# Substitutions in a minibinder against a Ruegeria DUF1493 protein

The target was a DUF1493 family protein from an unclassified Ruegeria.

Target sequence: MSDSQDFEKLISLISDLVGVDPSKLHEGSSLFHDFGVAGDDGAEVLQAIANEFEIDIGDVDGARYFGSEAPYNPFYHLQCFLQGKRLDHDIVRLEISDLVKTVKTRKWCEPGS

Starting minibinder: SELTQEQIKLALRREFKRLLRERLREEYRRRRRRLPKEELEKIVDKKAEKVMESLEKLKEKIRKDDDLTEEEMKEIMKKKLKKALN

Backbone model:
């Protein structure tokens, strides 16, 4: 499959998984920071992309890019929002350009590497 | 670094969108009605926006010194979700 076909397939898949119009998906867009893909939802999105392109991401720590939801699944973000708190985690940007690189190489590529 | 309130709001909005989407799909399935994906997403977006507006108002009311319990959080989420589906 050509690089152009991989890119179009990736954008379509992300659009479907995240629920965002493809026109809003730019290479510099971060799944968490720009679309709120977080926690287990983020891990599931990443795994679905990996499955589609047959990429092994078994060693990838999703909490780095989407945050942890244990033990507060849906309540954690609600609590932080209502109480005006900031999350005390470093969430690393995982941009669409990073995913393009991973798909192109068929190997997980760390953001910014 | 720390996540901003805006980033938390985006994550929360997406959580509500996911919950609303699941409930609407089940409702339409129960009624044996088809719901095209594009129409579903428009409905979900609109309902999620209403939920977030309601939560913004609630945030203004409870912001000072209140620690919400897990049970209170659960009831808030349940109430907002239920209202959005009516």
């Amino acid at each position: 499959m050509s690089d152009s076909q991989d890119f179009e397939k990736l954008i379509s898949l992300i659009s479907d998984l995240v629920g965002v119009d493809p026109s809003k998906l730019h290479e510099g867009s971060s799944l968490f920071h720009d679309f709120g893909v977080a926690g287990d939802d983020g891990a599931e999105v990443l795994q679905a992309i990996a499955n589609e392109f047959e990429i092994d991401i078994g060693d990838v720590d999703g909490a780095r890019y989407f945050g942890s939801e244990a033990p507060y699944n849906p309540f954690y973000h609600l609590q932080c929002f209502l109480q005006g708190k900031r999350l005390d985690h470093d969430i690393v940007r995982l941009e669409i350009s990073d995913l393009v690189k991973t798909v192109k190489t068929r190997k997980w590529c760390e953001p910014g590497s | 670094s720390e996540l901003t309130q805006e980033q938390i709001k985006l994550a929360l909005r997406r959580e509500f969108k996911r919950l609303l989407r699941e409930r609407l799909r089940e409702e339409y399935r129960r009624r044996r009605r088809r719901l095209p994906k594009e129409e579903l997403e428009k409905i979900v977006d609109k309902k999620a926006e209403k939920v977030m507006e309601s939560l913004e108002k609630l945030k203004e009311k409870i912001r000072k010194d209140d620690d919400l319990t897990e049970e209170e959080m659960k009831e808030i989420m349940k109430k907002k979700l239920k209202k959005a589906l009516n």

All structures and outcomes described here were computed rather than measured, and real binding may differ.

1. R14K+L68F+M73Q sharply lowered predicted affinity relative to the starting design, the first reference. Binder R14, on helix 1, had hydrogen-bonded to the backbone of target L17 and V18 and formed a salt bridge with target D41. Binder L68 had rested on target L82, and binder M73 on target F75, L78 and Q79. The variant could not be placed reliably, so its new contacts were unknown and no single substitution could be blamed.

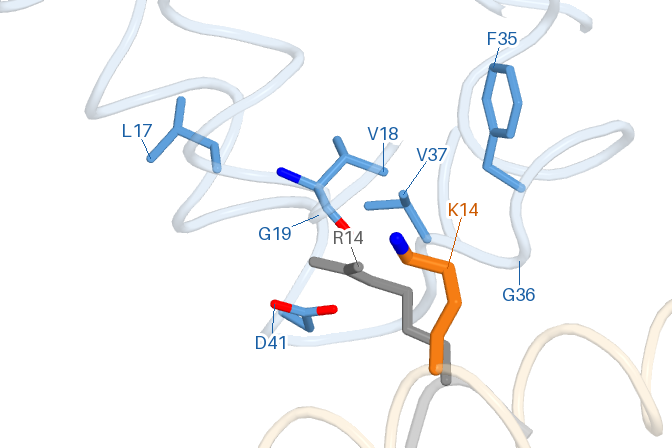
R14K overlaid on the reference pose, with the old side chain in gray, the new one in orange, and target residues including L17, V18 and D41 in blue. In every panel, a dashed line is a polar contact in that particular model; some don't hold up in repeat predictions, and the text doesn't count them.

2. The L10V+E41D+D66N variant looked like a far worse binder than the reference in the prediction. Binder L10 had leaned on target D34, and binder D66 had made a backbone hydrogen bond to target Q83, while binder E41 had no lasting partner. No dependable binding mode emerged, and the old contacts did not explain why such mild changes cost so much.

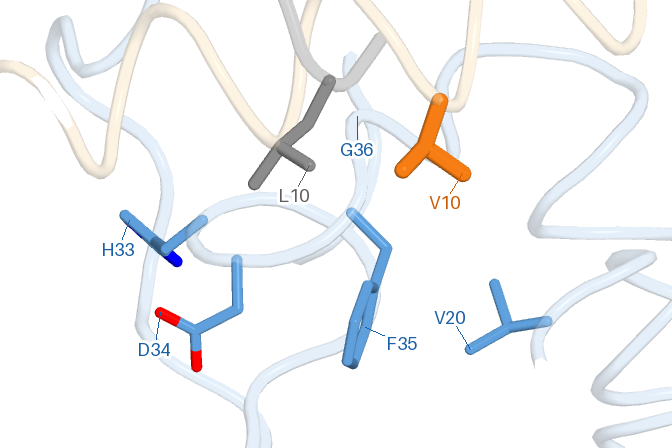
L10V beside target H33, D34 and F35.

3. With L58Y, the binder was expected to bind about as tightly as before. On helix 2, the tyrosine lay against target L82 just as the leucine had. The larger ring found no additional partner, which may be why it brought no benefit, and the reference stayed.

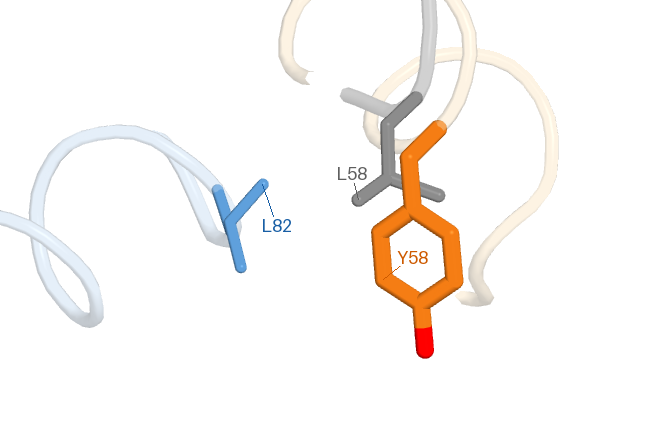
L58Y beside target L82.

4. E2Q+L10F+K74H left predicted affinity essentially unchanged and was not kept. Binder E2 had formed a salt bridge with target R86 but sat near the like charge of target D88. Glutamine gave up the bridge and hydrogen-bonded to D88, plausibly an even trade. Binder F10 met target F35 in place of D34, and binder H74 stayed on target F75.

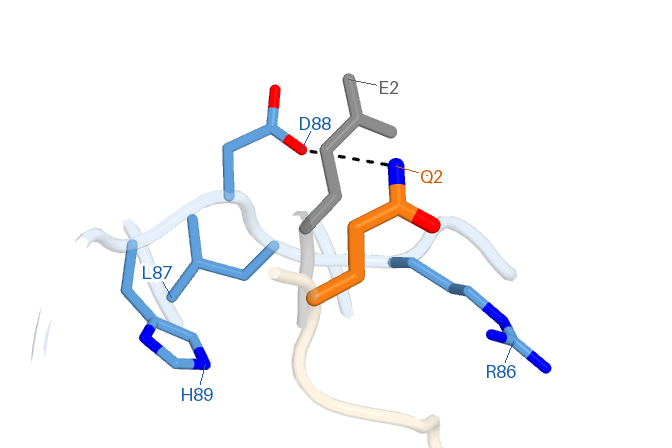
E2Q with target R86, D88 and H89.

5. The L10Y variant was modelled as a worse binder than the reference. The tyrosine left target D34 for V20 and F35, the binder's N-terminal contacts rearranged, and binder D67 lost its hydrogen bond to target Q83. Phenylalanine had been tolerated here in round 4, so the hydroxyl may have been the liability, although that round's other substitutions could have masked a cost of the ring.

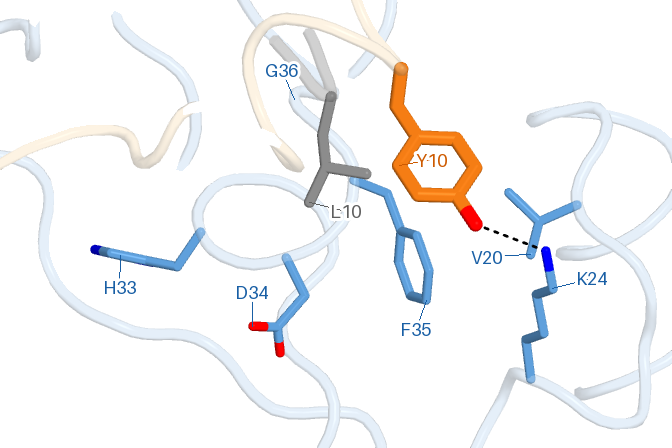
L10Y among target V20, D34 and F35.

6. With Q5V+R14L+D67R, binding was expected to weaken. Binder Q5 had hydrogen-bonded to the backbone of target C80 and K85, which a valine side chain cannot do. Binder L14 still touched target V18 and V37 but lacked the arginine's hydrogen bonds and salt bridge. Binder R67 only grazed target Q83, the aspartate's hydrogen-bond partner. These polar losses probably outweighed gains elsewhere, including a bridge from binder R18 to target D41.

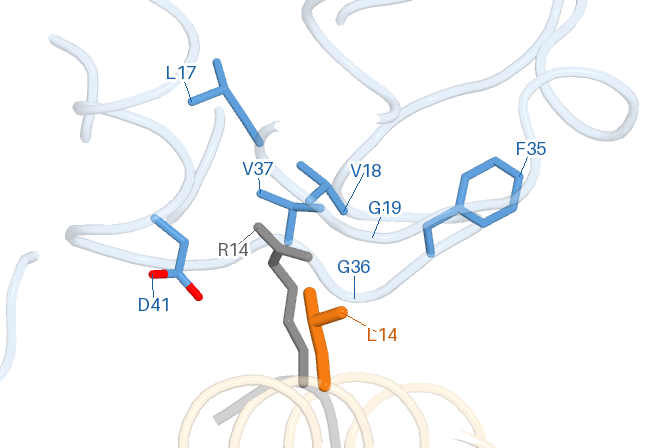
R14L with target V18, V37 and D41.

7. E2K+L12F+I62K reduced computed affinity. Binder K2 put a positive charge beside target R86, where there had been a salt bridge. Binder L12 had nestled among target H77, L78 and F81, whereas phenylalanine kept only L78 and shifted toward P74. In the binder's loop, K62 gave up the isoleucine's hydrophobic contact with target L82. Any of these could have contributed.

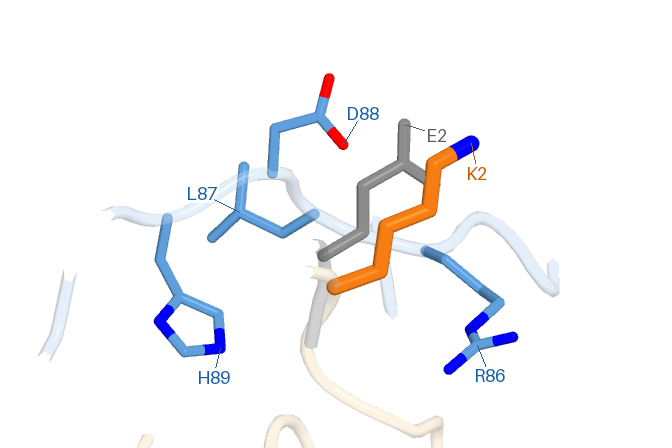
E2K beside target R86 and D88.

8. The L12K variant came out of the prediction as a far worse binder than the reference. The leucine's seat among target H77, L78 and F81 was largely nonpolar, and with lysine there the binder had no trustworthy placement. This lone substitution suggested that the site could not accommodate a charge, which is costly to strip of water.

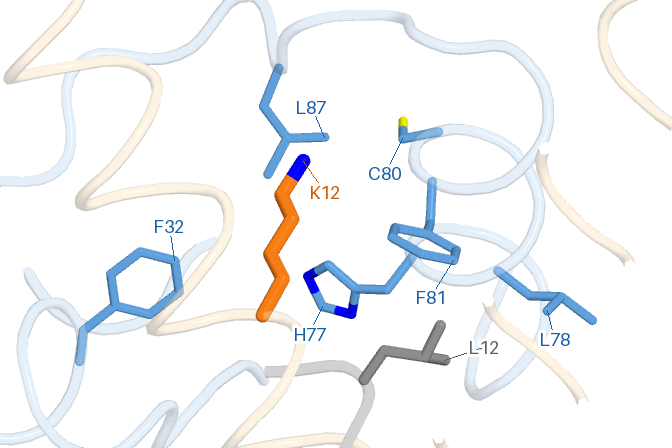
L12K overlaid on the reference pose, with target H77, L78 and F81.

9. With L12Y, the binder was expected to hold less tightly. Tyrosine kept target H77 and L78 but lost F81, and binder L55 also came away from that ring. Both losses had accompanied phenylalanine in round 7, so an aromatic side chain probably fitted this site less well than a branched leucine.

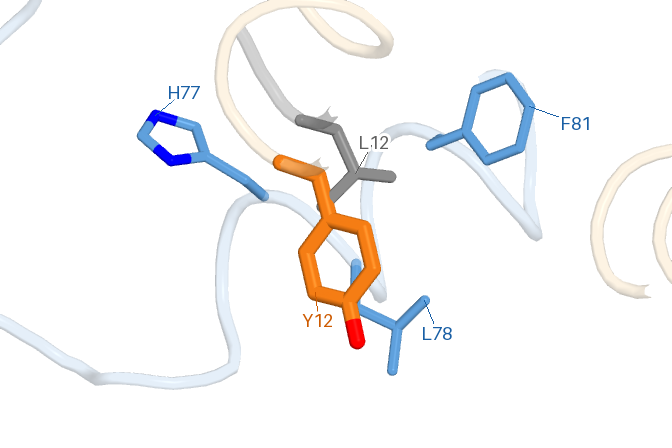
L12Y with target H77, L78 and F81.

10. E2L+L55I+M77L lowered predicted affinity. Binder L2 lay against target R86 and D88 but could form no salt bridge. Binder I55 preserved the contacts with target L78 and F81, while on helix 3 binder L77 kept target F75 and exchanged L78 for P74. The missing bridge and the altered packing were both plausible causes.

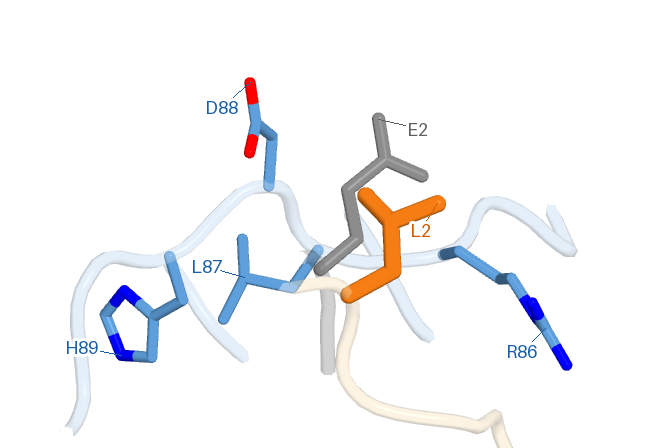
E2L beside target R86 and D88.

11. The I8Y+E15K+E70D variant appeared weaker than the reference in the modelling. Binder Y8 kept the isoleucine's partners and added a hydrogen bond to the backbone of target L87. Binder K15 left target H77 but turned a likely repulsion from target E69 into a salt bridge. Against that, the shorter binder D70 no longer reached target F75, and binder L55 lost target F81. The new polar contacts apparently did not repay the lost packing.

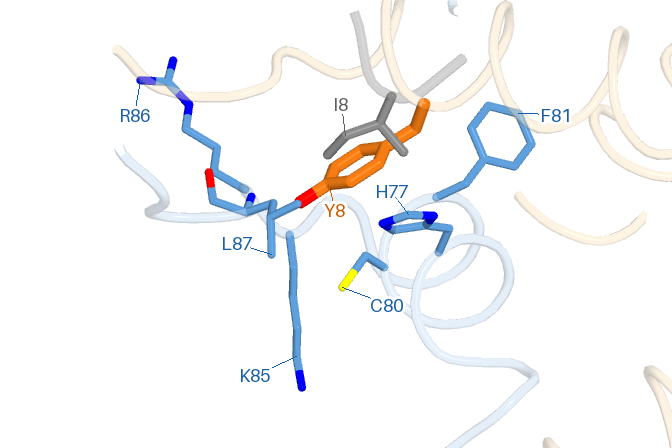
I8Y among target H77, C80, F81 and L87.

12. With E15D, looser binding was expected. Aspartate kept the hydrogen bond to target H77 and was no longer close to target E69, but it rested on target P74 instead of H77. Binder Q5 also lost its bond to the backbone of target K85. Merely drawing the negative charge back from E69 seemed insufficient to offset those changes.

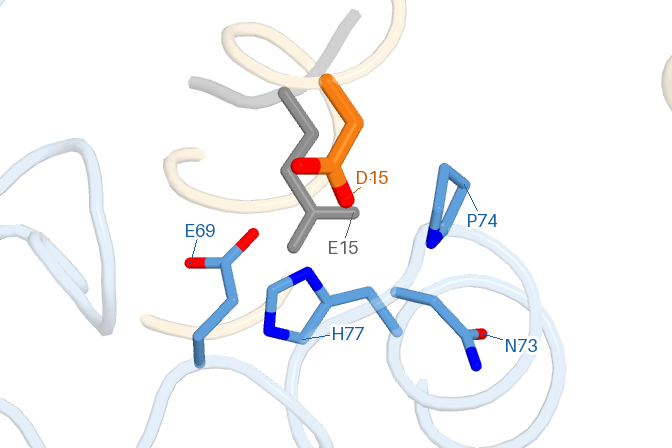
E15D with target E69, P74 and H77.

13. L3Y+Q7R+R14K cut predicted affinity severely. Binder L3 had been tucked against target F32, L87 and I91, binder Q7 had touched target H33, and binder R14 had bridged to target D41. No credible complex was obtained. R14K had also featured in round 1, which made it a suspect, but it was never tested alone.

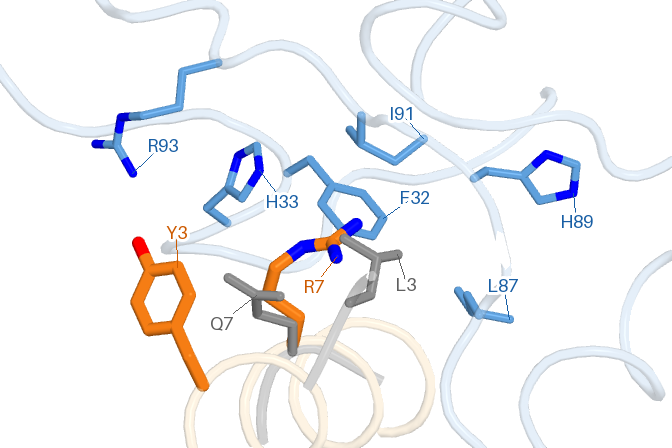
L3Y+Q7R overlaid on the reference pose, with target F32, H33, L87 and I91.

14. The A11I variant was predicted to be a far better binder and became the new reference. Alanine, on helix 1, had touched only target G36 and H77. Isoleucine kept both and extended to target F32 and A38, while the binder's N-terminus moved from target D90 and I91 to H89. As the sole substitution, A11I earned the credit, most likely by filling a hydrophobic hollow that a methyl group had left partly empty.

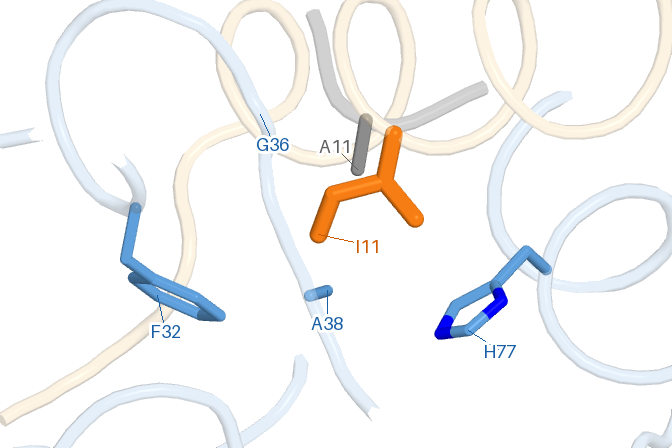
A11I among target F32, G36, A38 and H77.

15. With L12M+I76Y+M77Q added to this reference, the binder was expected to bind much less tightly. Binder M12 retained target H77, L78 and F81. On helix 3, however, binder Y76 lost target L82, and the polar binder Q77 lost target P74, F75 and L78. The contacts pointed to lost hydrophobic packing along that helix, without clearing the methionine.

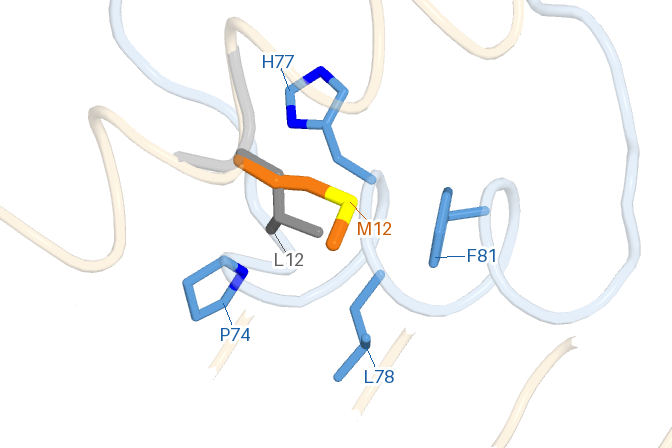
L12M with target H77, L78 and F81.

16. R14F+E15K+E41M raised predicted affinity and was carried forward with A11I. Binder F14 gave up the arginine's polar bonds but lay across target V18, G36, V37 and D41. Binder K15 traded the glutamate's hold on target H77 for salt bridges with target D41 and E69. On helix 2, binder M41 reached target G19, V20 and D21, where glutamate had made no stable contact. Lysine may have freed position 14 for packing by taking over D41, though the substitutions were not separated and E15K had been part of a weaker variant in round 11.

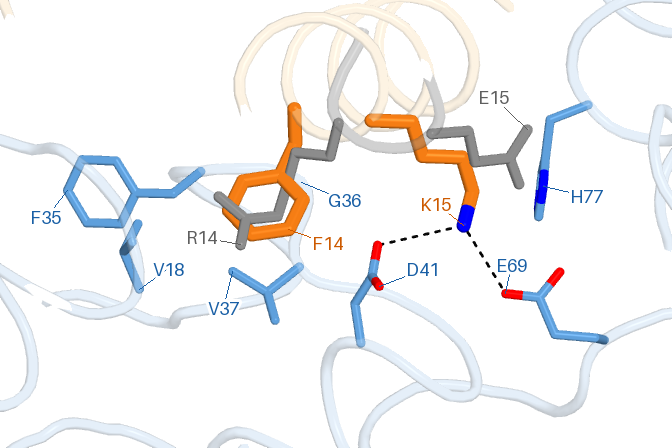
R14F+E15K with target V18, V37, D41 and E69.

17. The L3H+Q7L+L10Y variant was computed to bind worse than the new reference. Binder H3 let go of target F32, L87 and H89, including a main-chain hydrogen bond with L87. Binder L7 touched target F32 and H33 but could not reproduce the glutamine's bond to the F32 backbone. Binder Y10, already unfavorable alone, merely brushed the target around D34. Together they seemed to loosen the start of helix 1.

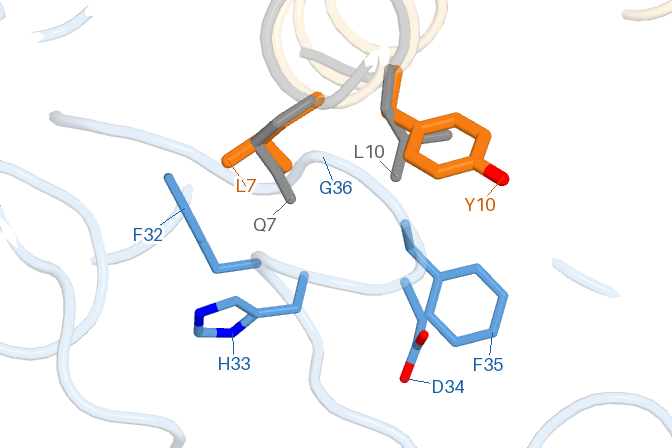
Q7L+L10Y beside target F32, H33, D34 and F35.

18. With F14M+R18E+L55V, the binder was expected to lose affinity. Binder R18 had formed salt bridges with target D41 and E44, and glutamate instead set a like charge beside D41, a poor match for this acidic patch. Binder M14 gained target F35 but lost V18 and D41, and the smaller binder V55 lost target L78, so the charge reversal may not have acted alone.

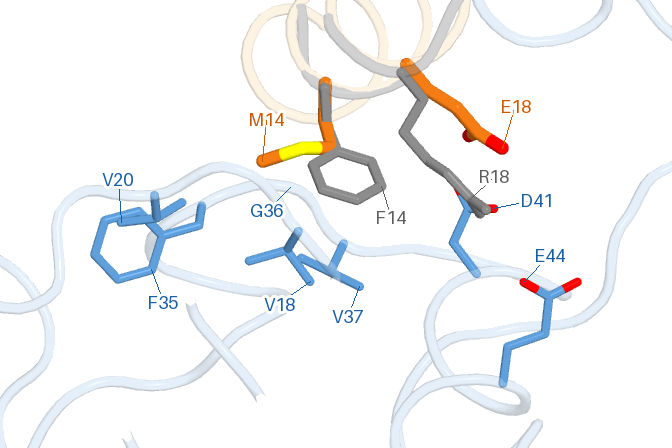
F14M+R18E with target V18, F35, D41 and E44.

19. I8L+M73L+K74R improved predicted affinity and was kept. In the reference, binder I8 had touched target C80 and F81, and leucine added H77 and L87. Binder L73 added target L78 to the methionine's F75 and Q79, binder M77 regained target L78, and binder R74 stayed on target F75. Closer packing around this target helix was the likely reason, although no one substitution could claim it.

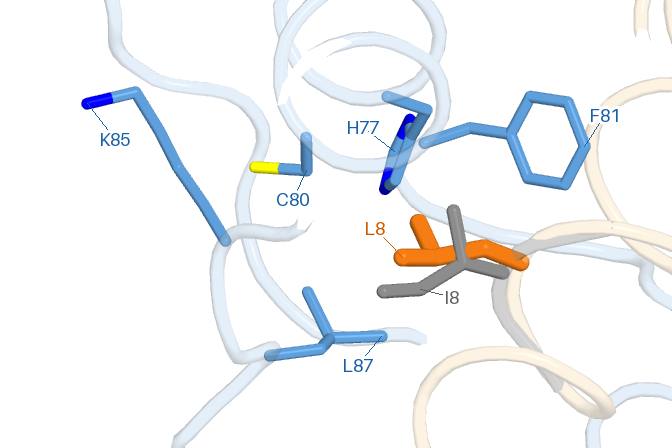
I8L among target H77, C80, F81 and L87.

The design from round 19 was the best overall. It carried I8L+A11I+R14F+E15K+E41M+M73L+K74R, had a confidently modelled interface, and was predicted to bind far better than the starting design.

Final minibinder: SELTQEQLKLILRFKFKRLLRERLREEYRRRRRRLPKEELMKIVDKKAEKVMESLEKLKEKIRKDDDLTEEELREIMKKKLKKALN

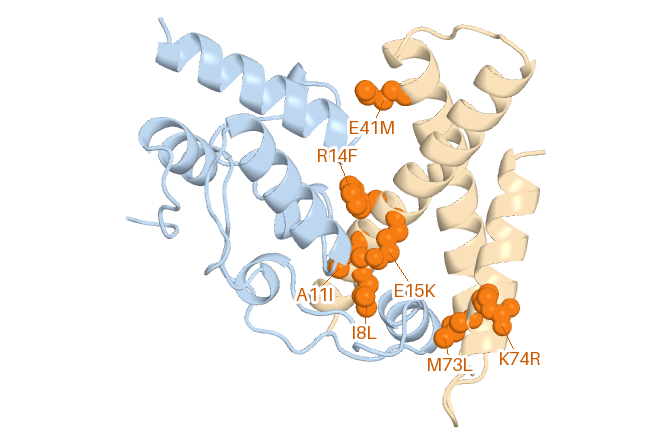
The whole final complex, with the target in pale blue, the binder in pale orange and the side chains changed from the start as orange spheres.

The predictions favored aliphatic side chains on the face of binder helix 1 that met target F32, H77, L78 and F81. The firmest evidence was for isoleucine at binder position 11 and leucine at 12, with leucine at 8 supported only in combination. Binder L55, I62, L73, I76 and M77 extended this hydrophobic cover over target F75, L78 and L82. Opposite the acidic target residues D41, E44 and E69, the predictions favored positive charge at binder positions 15 and 18. This came alongside phenylalanine at binder position 14 and methionine at 41, against the target stretch from V18 to D21, though none of these choices was isolated.

The clearest things to avoid were lysine or an aromatic ring at binder position 12, tyrosine at 10 and aspartate at 15. More tentatively, the predictions disfavored lysine at 14, an acid at 18, polar replacements in the hydrophobic contacts of helix 3, and removal of the glutamines at 5 and 7, which could hydrogen-bond to the target's backbone.